# Designing an antibody against a RecG C-terminal domain protein

A lysine on one of the target's helices stands out at this site, because both chains of the starting antibody reach it. The target is an ATP-dependent DNA helicase RecG C-terminal domain-containing protein from Eubacteriales.

Target sequence: MAKVYTEEVDIERVKVDIKSGEVDIESTKVDIRNKLLSFSDTISEKTINHTVEIFSKCGKENCFGRTIVEEITGLKPSRASKLIKLLVDSEVIVPVTGHGKGKYRFQ

Starting antibody Fv: VH: QITLKESGPTLVKPTQTLTLTCTVSGFSLERNHVNWIRQPPGKALEWLGVIRRNGYVRYNAAFMSRLTITKDNSKNQVVLTMNNMDPVDTATYYCARFFVTDFVTIIDYWGQGTLVTVSS VL: DIQMTQSPSSLSASVGDRVTITCKASQDVSFSLAWYQQKPGKAPKLLIYDADTRFTGVPDRFSGSGYGTDFTFTISSLQPEDIATYFCQQDYVPPYTFGQGTKLEIK

In silico complex, binder last:
Amino acid sequence: MAKVYTEEVDIERVKVDIKSGEVDIESTKVDIRNKLLSFSDTISEKTINHTVEIFSKCGKENCFGRTIVEEITGLKPSRASKLIKLLVDSEVIVPVTGHGKGKYRFQ
Amino acid sequence: QITLKESGPTLVKPTQTLTLTCTVSGFSLERNHVNWIRQPPGKALEWLGVIRRNGYVRYNAAFMSRLTITKDNSKNQVVLTMNNMDPVDTATYYCARFFVTDFVTIIDYWGQGTLVTVSS
Amino acid sequence: DIQMTQSPSSLSASVGDRVTITCKASQDVSFSLAWYQQKPGKAPKLLIYDADTRFTGVPDRFSGSGYGTDFTFTISSLQPEDIATYFCQQDYVPPYTFGQGTKLEIK
Repeated sequence: MAKVYTEEVDIERVKVDIKSGEVDIESTKVDIRNKLLSFSDTISEKTINHTVEIFSKCGKENCFGRTIVEEITGLKPSRASKLIKLLVDSEVIVPVTGHGKGKYRFQ
Repeated sequence: QITLKESGPTLVKPTQTLTLTCTVSGFSLERNHVNWIRQPPGKALEWLGVIRRNGYVRYNAAFMSRLTITKDNSKNQVVLTMNNMDPVDTATYYCARFFVTDFVTIIDYWGQGTLVTVSS
Repeated sequence: DIQMTQSPSSLSASVGDRVTITCKASQDVSFSLAWYQQKPGKAPKLLIYDADTRFTGVPDRFSGSGYGTDFTFTISSLQPEDIATYFCQQDYVPPYTFGQGTKLEIK
């Protein structure tokens, strides 16, 4: 059930976005930065920006694969895969099982 | 000169609790993650879990109910505790560094390992 | 969990031979695959990560390739010091899982 997330978590994230009026890119970037830097203090700003780009297009609702990461970020296949691996290892995204190969979602 | 070294008892009786200590040198536990991995004789390696630089632990679900990983950054020590040992838990136990950058997420350096035998 | 299956389980070859070992994942692991060398009584040593990238200090004769579920490890010209057991490992998603190994002997 990797694609399924708790309704409570999803509702809380939506409520935060609604309170801010519009999606706050800087607040989202701060959250992503904190998660990534808590995982490794060597993570670059470029990596944080790419992650924010993917979140902006996919949110928590949409699954995505490597091809979509390549399209959104402009990264070559190997670098897109390394970004995905970093995001999975840091638990920023999770693999989605039962829906085809190589799909992920933000958690 | 990155090193990891496992220490603790080599013989444990069934139902007892195993405690192993991994002592690290050449890198900081505040900046690096450490895994525990075991290898039963003649069998594949099994990943047990990882303690992250910030102290968060991810466990292999198969061991999660009896496994605890802790650390003391100032002592350069990571500690594995596994409850209710059984003869099937006989294995060589390793600690290993998980090295992470934007481009690399790998297990690069391993301790020599310590054989733990579980028998009456 | 993702099961990793190696072939062959054992192999005998002569010094100078090209040696090939394969590893199959039960589901897609992208290129998140590592190869280790383990000599009797010793810990594994990392040789290849990200399917095809040699770790620091690893001789050129060791190489890897593959993507998805099917991976190959090659020693281009076998040396006497290469007697060991070789393992693949997926590091795509926890729990990280290892192949059973291929025992390599010199004729």

All structures and binding outcomes here are computed, and none is measured. Numbering runs sequentially along each chain. Each variant is made from the current lead, and its replacements carry forward only if it becomes the new lead.

## Light Phe31 to Glu

Light Phe31 rests against target Ser78, Ser81 and Lys82. Does Glu here undermine what the starting design does well?

Yes, it is predicted to undermine binding. No reliable pose emerges, but a charged side chain probably substitutes poorly for a ring lying against a helix.

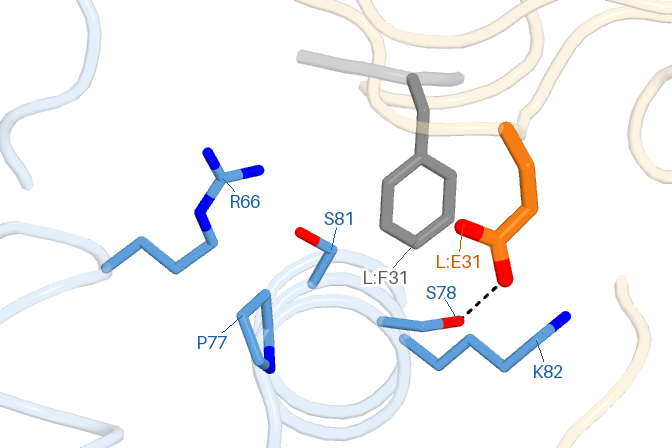
Light Phe31 (gray) to Glu (orange), with target Arg66, Pro77, Ser78, Ser81 and Lys82 (blue). These views use one predicted model apiece and draw its polar contacts as dashes; the description keeps to bonds found in a majority of the models.

## Heavy Val104 to Gly

Heavy Val104 has no lasting contact with the target. Would you expect Gly to help engagement?

No, it is expected to hinder engagement severely. The complex cannot be placed with confidence. Glycine may loosen CDR-H3, whose neighboring residues do touch the target.

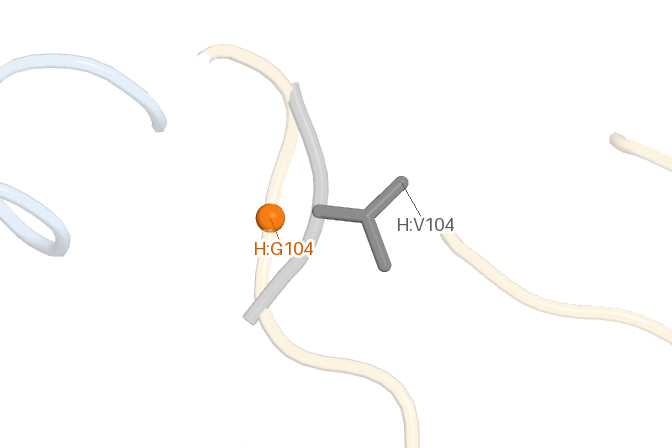
Heavy Val104 to Gly, with no target residue close enough to draw.

## Light Tyr92 to Leu

Light Tyr92 touches and hydrogen-bonds to target Tyr104. Does Leu leave binding better or worse?

Better, by prediction, and this variant becomes the current lead. Leu settles against target Lys85, whose hydrocarbon stem may suit a nonpolar partner. Elsewhere, heavy Tyr56 gains a hydrogen bond to target Glu91, while light Phe31 leaves target Lys82.

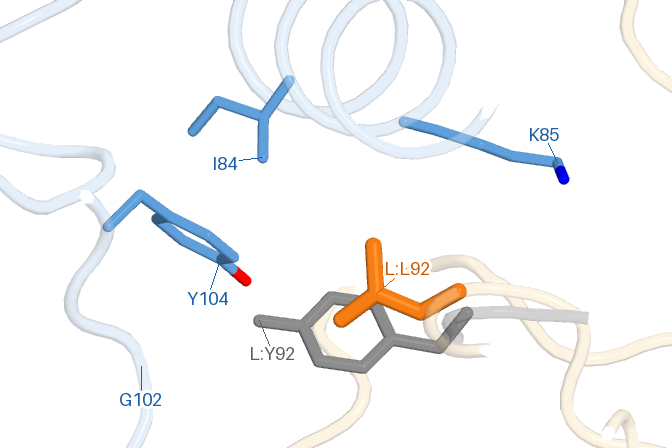
Light Tyr92 to Leu, with target Ile84, Lys85, Gly102 and Tyr104.

## Heavy Asp102 to Leu and light Leu92 to Phe

Heavy Asp102 touches target Ile43 and hydrogen-bonds to Ser44 and Thr47, while light Leu92 meets target Lys85. Do Leu and Phe, respectively, tend to improve or spoil binding?

They tend to spoil predicted binding. Heavy Leu102 keeps target Ile43 and bonds to Thr42 through its backbone, but loses the aspartate's hydrogen bonds. Light Phe92 covers target Ser81, Ile84 and Lys85, and light Asp91 loses its salt bridge to that lysine. Lost polar contacts may be the cost, though either replacement could be responsible.

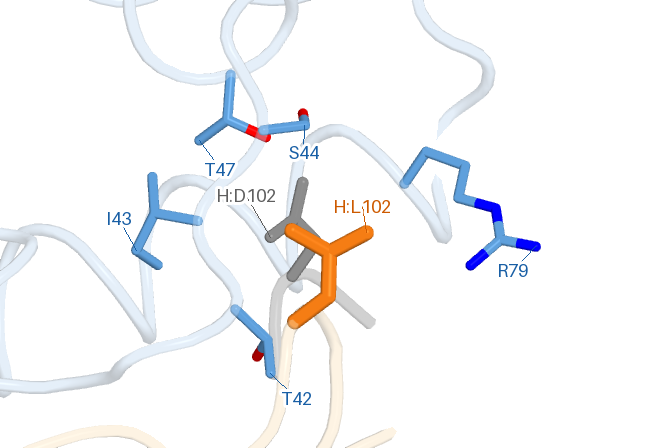
Heavy Asp102 to Leu, with target Thr42, Ile43, Ser44 and Thr47.

## Light Ser30 to Gln

Light Ser30 hydrogen-bonds to target Ser81. How does the Gln variant bind compared with the current lead?

It is predicted to bind more tightly and takes over as lead. Gln bonds to both target Ser81 and Tyr104, and light Asp28 gains contact with target Gly102. The longer side chain probably lets its amide bridge the two hydroxyls.

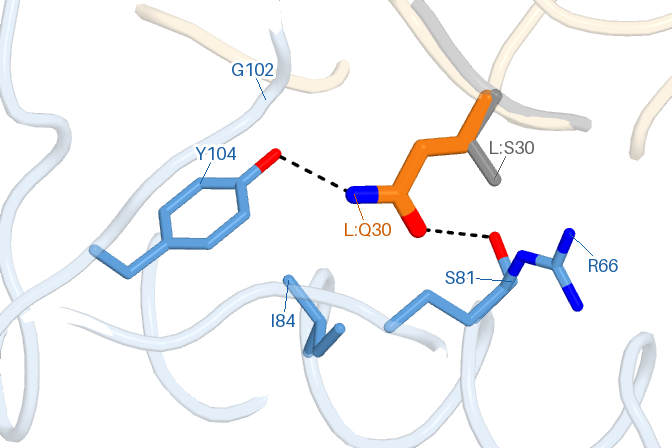
Light Ser30 to Gln, with target Arg66, Ser81, Gly102 and Tyr104.

## Light Asp50 to Glu and light Asp91 to Glu

Light Asp50 and Asp91 form salt bridges with target Lys82 and Lys85, respectively. Does lengthening both to Glu undermine the current lead?

No, predicted binding keeps pace. Both glutamates touch their lysines without salt bridges. New hydrogen bonds from heavy Thr105 to target Lys85 and Asp89 may compensate.

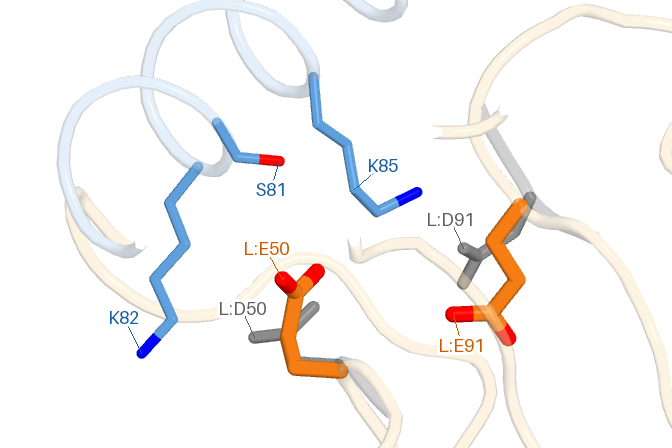
Light Asp50 to Glu and Asp91 to Glu, with target Ser81, Lys82 and Lys85.

## Heavy Phe103 to Gly

Heavy Phe103 lies against target Arg79. Would you expect Gly to help engagement?

No, modelled engagement seems unaffected. Gly loses that contact and only grazes target Lys82, suggesting that the ring contributes little.

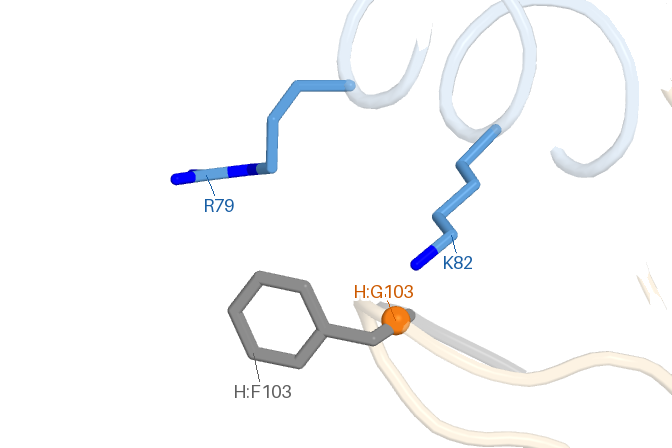
Heavy Phe103 to Gly, with target Arg79 and Lys82.

## Heavy Val104 to Gly, alongside light Gln30 and Leu92

Heavy Val104 still has no stable target contact. Does Gly leave this lead binding better or worse?

Worse, by prediction. Gly makes no lasting contact either. Despite some new polar contacts elsewhere, heavy Asp102 loses its packing against target Ser44, as does heavy Thr105 against target Lys85. Valine plausibly holds the loop in shape.

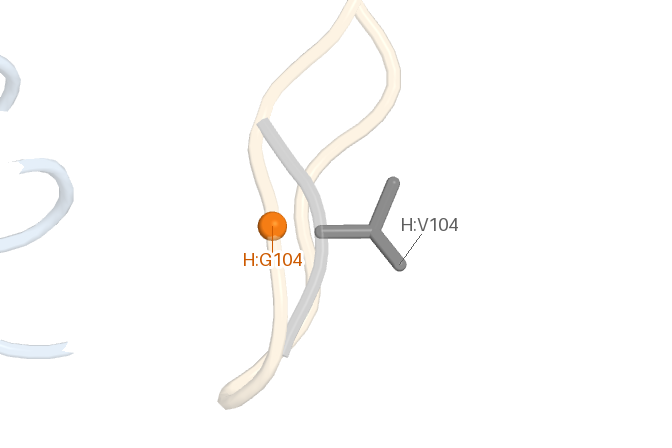
Heavy Val104 to Gly, with no target residue near enough to show.

## Heavy Asn54 to Leu

Heavy Asn54 only brushes target Ser38 in the current lead. Does Leu tend to improve or spoil binding?

It seems to do neither in the prediction. Leu sits more fully against target Ser38, but a small polar residue probably offers little hydrophobic reward.

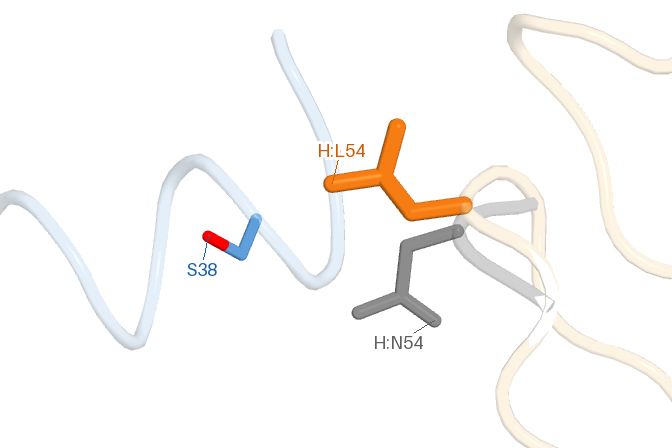
Heavy Asn54 to Leu, with target Ser38.

## Heavy Phe98 to His

Heavy Phe98 rests on target Asp89. How does the His variant bind compared with the current lead?

It is predicted to bind about as well. His skims target Asp89. Meanwhile, target Lys85 gains a salt bridge with light Asp50 and loses a hydrogen bond to the light Asp91 backbone, changes that may balance.

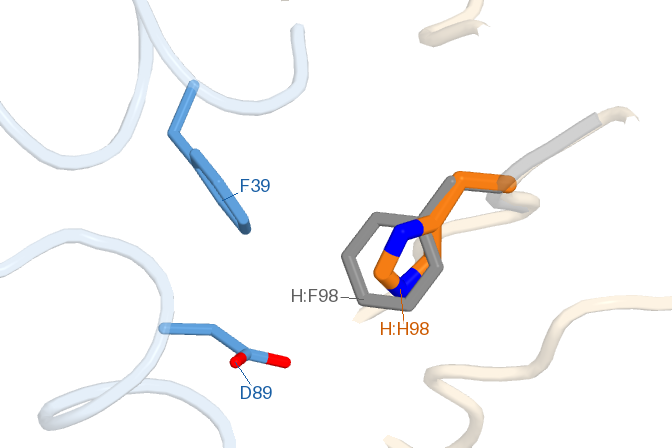
Heavy Phe98 to His, with target Phe39 and Asp89.

## Light Ser32 to Gly

Light Ser32 just reaches target Lys85. Does Gly undermine what the current lead does well?

No, computed binding keeps pace. Gly has no persistent target contact, and the serine's glancing touch appears dispensable.

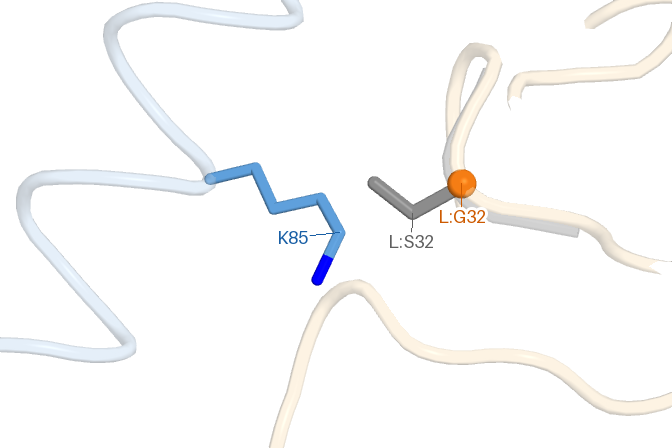
Light Ser32 to Gly, with target Lys85.

## Heavy Arg53 to Tyr and light Pro94 to Leu

Heavy Arg53 hydrogen-bonds to the target backbone at Leu37 and Ser38 and lies along Ser40 and Asp41. Light Pro94 grazes target Val88. Would you expect Tyr and Leu, respectively, to help engagement?

No, they are expected to hinder it. Tyr bonds to the target backbone at Leu37 and Asp41, while Leu finds no steady partner. Heavy Tyr56, Arg58 and Val100 lose hydrogen bonds, suggesting a wider shift that cannot be assigned to either replacement.

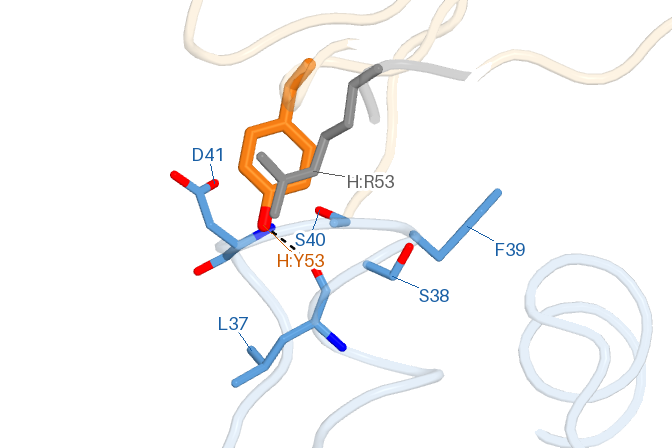
Heavy Arg53 to Tyr, with target Leu37 through Asp41.

## Light Asp50 to Glu

Light Asp50 forms a salt bridge with target Lys82. Does Glu alone leave binding better or worse?

Neither, as predicted binding looks about equal. Glu touches the lysine without the bridge, which is perhaps minor or offset by a new hydrogen bond from heavy Thr105 to target Lys85.

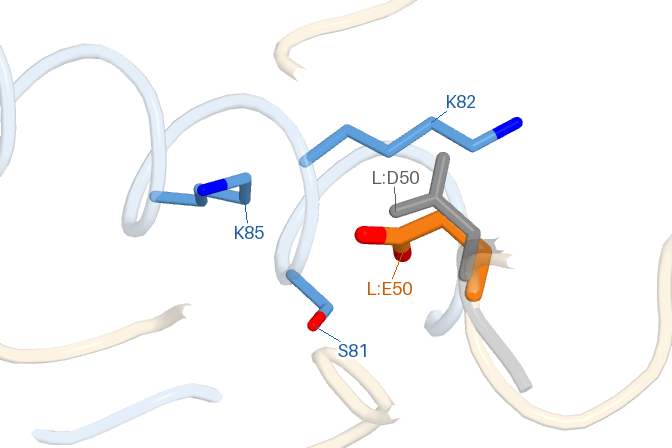
Light Asp50 to Glu, with target Ser81, Lys82 and Lys85.

## Light Asp28 to Glu

Light Asp28 contacts target Gly102. Does Glu tend to improve or spoil binding?

It is predicted to do neither. Glu also reaches target Lys101 but forms no salt bridge, so the added touch probably counts for little.

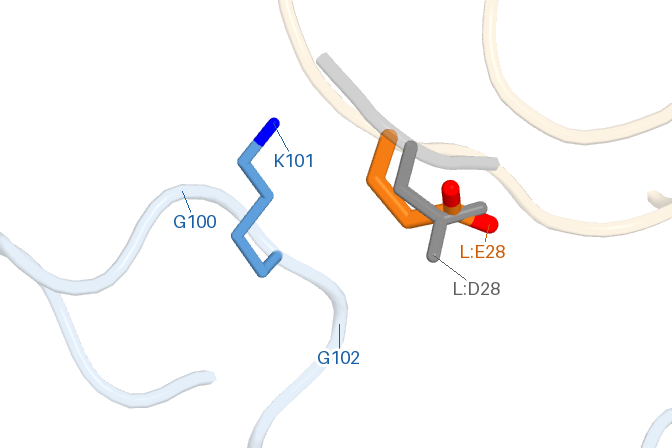
Light Asp28 to Glu, with target Gly100, Lys101 and Gly102.

## Light Asp28 to Leu

Light Asp28 still sits against target Gly102. How does the Leu variant bind compared with the current lead?

Its computed binding is much the same. Leu only skims target Lys101 and Gly102, suggesting that this position needs neither charge nor close contact.

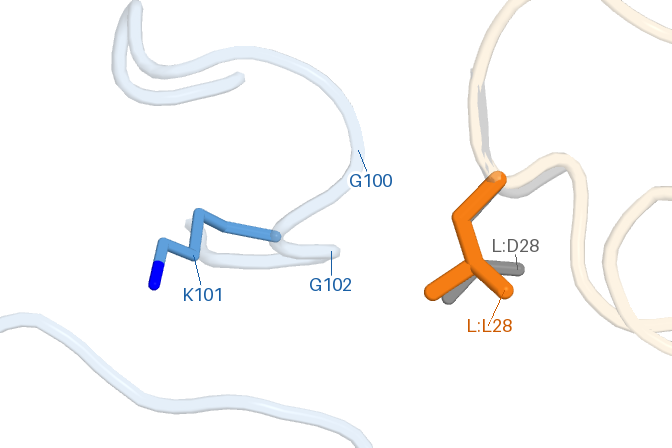
Light Asp28 to Leu, with target Gly100, Lys101 and Gly102.

## Heavy Arg53 to Pro and heavy Thr105 to Ser

Heavy Arg53 bonds to the target backbone at Leu37 and Ser38. Heavy Thr105 touches target Lys85 and Asp89, bonding to the lysine through its backbone. Do Pro and Ser, respectively, undermine the current lead?

No, they are predicted to build on it, and both carry forward. Pro merely brushes target Ser38 and Phe39, and Ser retains packing against target Lys85. These reduced contacts do not explain the gain. Proline might stiffen CDR-H2, but neither replacement is tested alone.

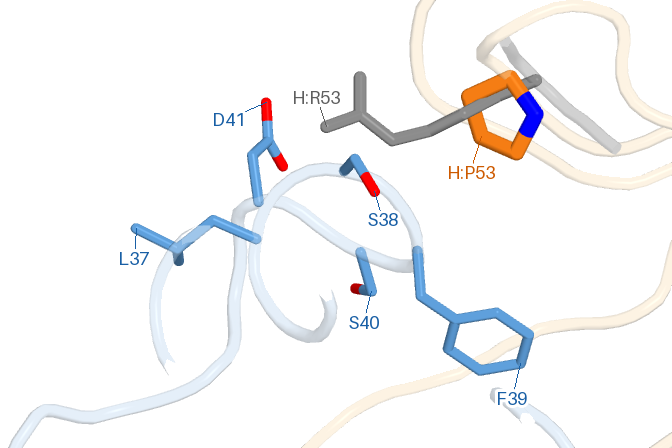
Heavy Arg53 to Pro, with target Leu37 through Asp41.

## Heavy Tyr56 to His

Heavy Tyr56 touches and hydrogen-bonds to target Glu91. Would you expect His to help engagement?

No, predicted engagement seems unaffected. His hardly reaches the glutamate, which heavy Arg52 and Arg58 may hold well enough already.

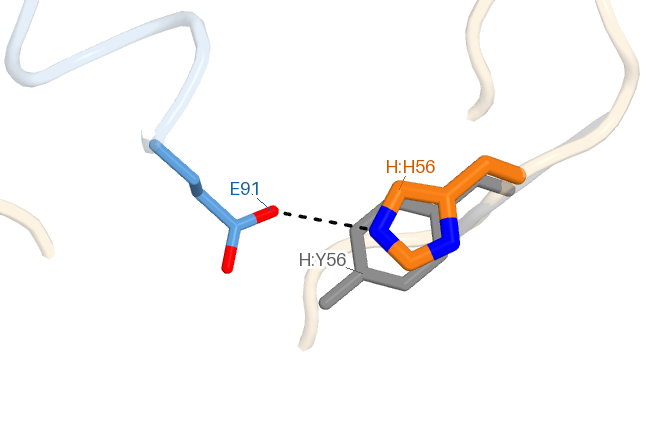
Heavy Tyr56 to His, with target Glu91.

## Heavy Pro53 to Arg and heavy Val104 to Gly

Heavy Pro53 grazes target Ser38 and Phe39, and heavy Val104 has no regular target partner. Do Arg and Gly, respectively, leave binding better or worse?

Worse, by prediction. Arg regains bonds to the target backbone and Gly brushes target Lys85, but heavy Arg58 and Val100 lose hydrogen bonds. The result fits glycine's earlier harm here, although restoring Arg may also contribute.

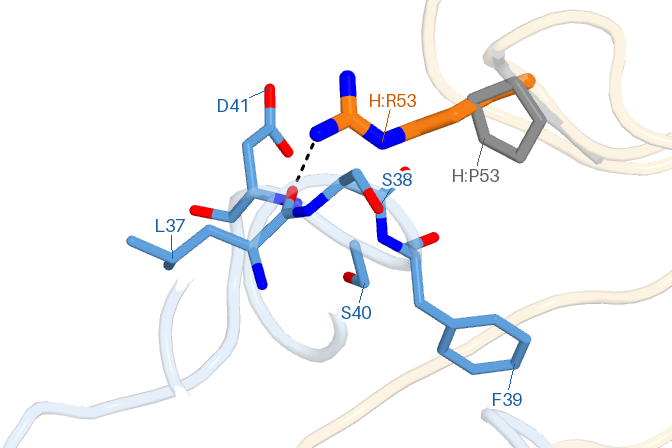
Heavy Pro53 to Arg, with target Leu37 through Asp41.

## The resulting design

The best design overall combines light Ser30 to Gln, light Tyr92 to Leu, heavy Arg53 to Pro and heavy Thr105 to Ser. Its predicted binding is far better than the starting design's, with moderate confidence in the modelled interface.

Final sequence: VH: QITLKESGPTLVKPTQTLTLTCTVSGFSLERNHVNWIRQPPGKALEWLGVIRPNGYVRYNAAFMSRLTITKDNSKNQVVLTMNNMDPVDTATYYCARFFVTDFVSIIDYWGQGTLVTVSS VL: DIQMTQSPSSLSASVGDRVTITCKASQDVQFSLAWYQQKPGKAPKLLIYDADTRFTGVPDRFSGSGYGTDFTFTISSLQPEDIATYFCQQDLVPPYTFGQGTKLEIK

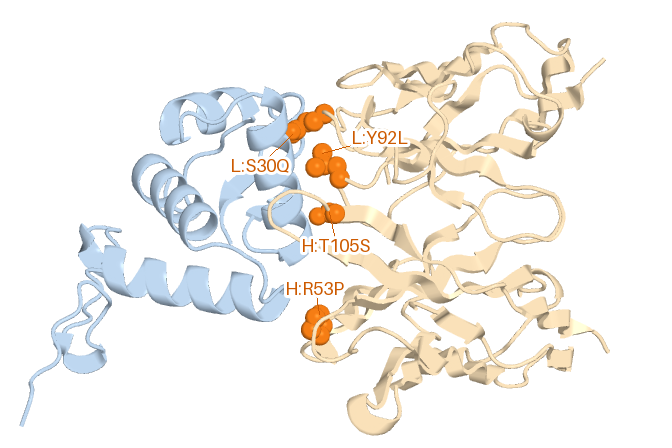
The final complex, with the target pale blue, the binder pale orange and the replaced side chains as orange spheres.

## What this target wants

Around target Ser81, Lys85 and Tyr104, the predictions favor a long polar side chain at light 30, Phe over Glu at light 31, and Leu over Tyr at light 92. Light Asp91 pairs with target Lys85, and heavy Arg52 and Arg58 meet target Asp89 and Glu91.

Along target Phe39 through Thr47, heavy His33, Val100 and Asp102 supply packing and hydrogen bonds. The predictions favor keeping heavy Asp102 and combining heavy Pro53 with Ser105, though both lessons rest on paired replacements.

Single replacements at light 28, 32 and 50 and heavy 54, 56, 98 and 103 make little computed difference. The predictions disfavor heavy Tyr53 with light Leu94, and heavy Leu102 with light Phe92. Most consistently, they disfavor Gly at heavy 104, where valine appears to support the interface without steadily touching the target.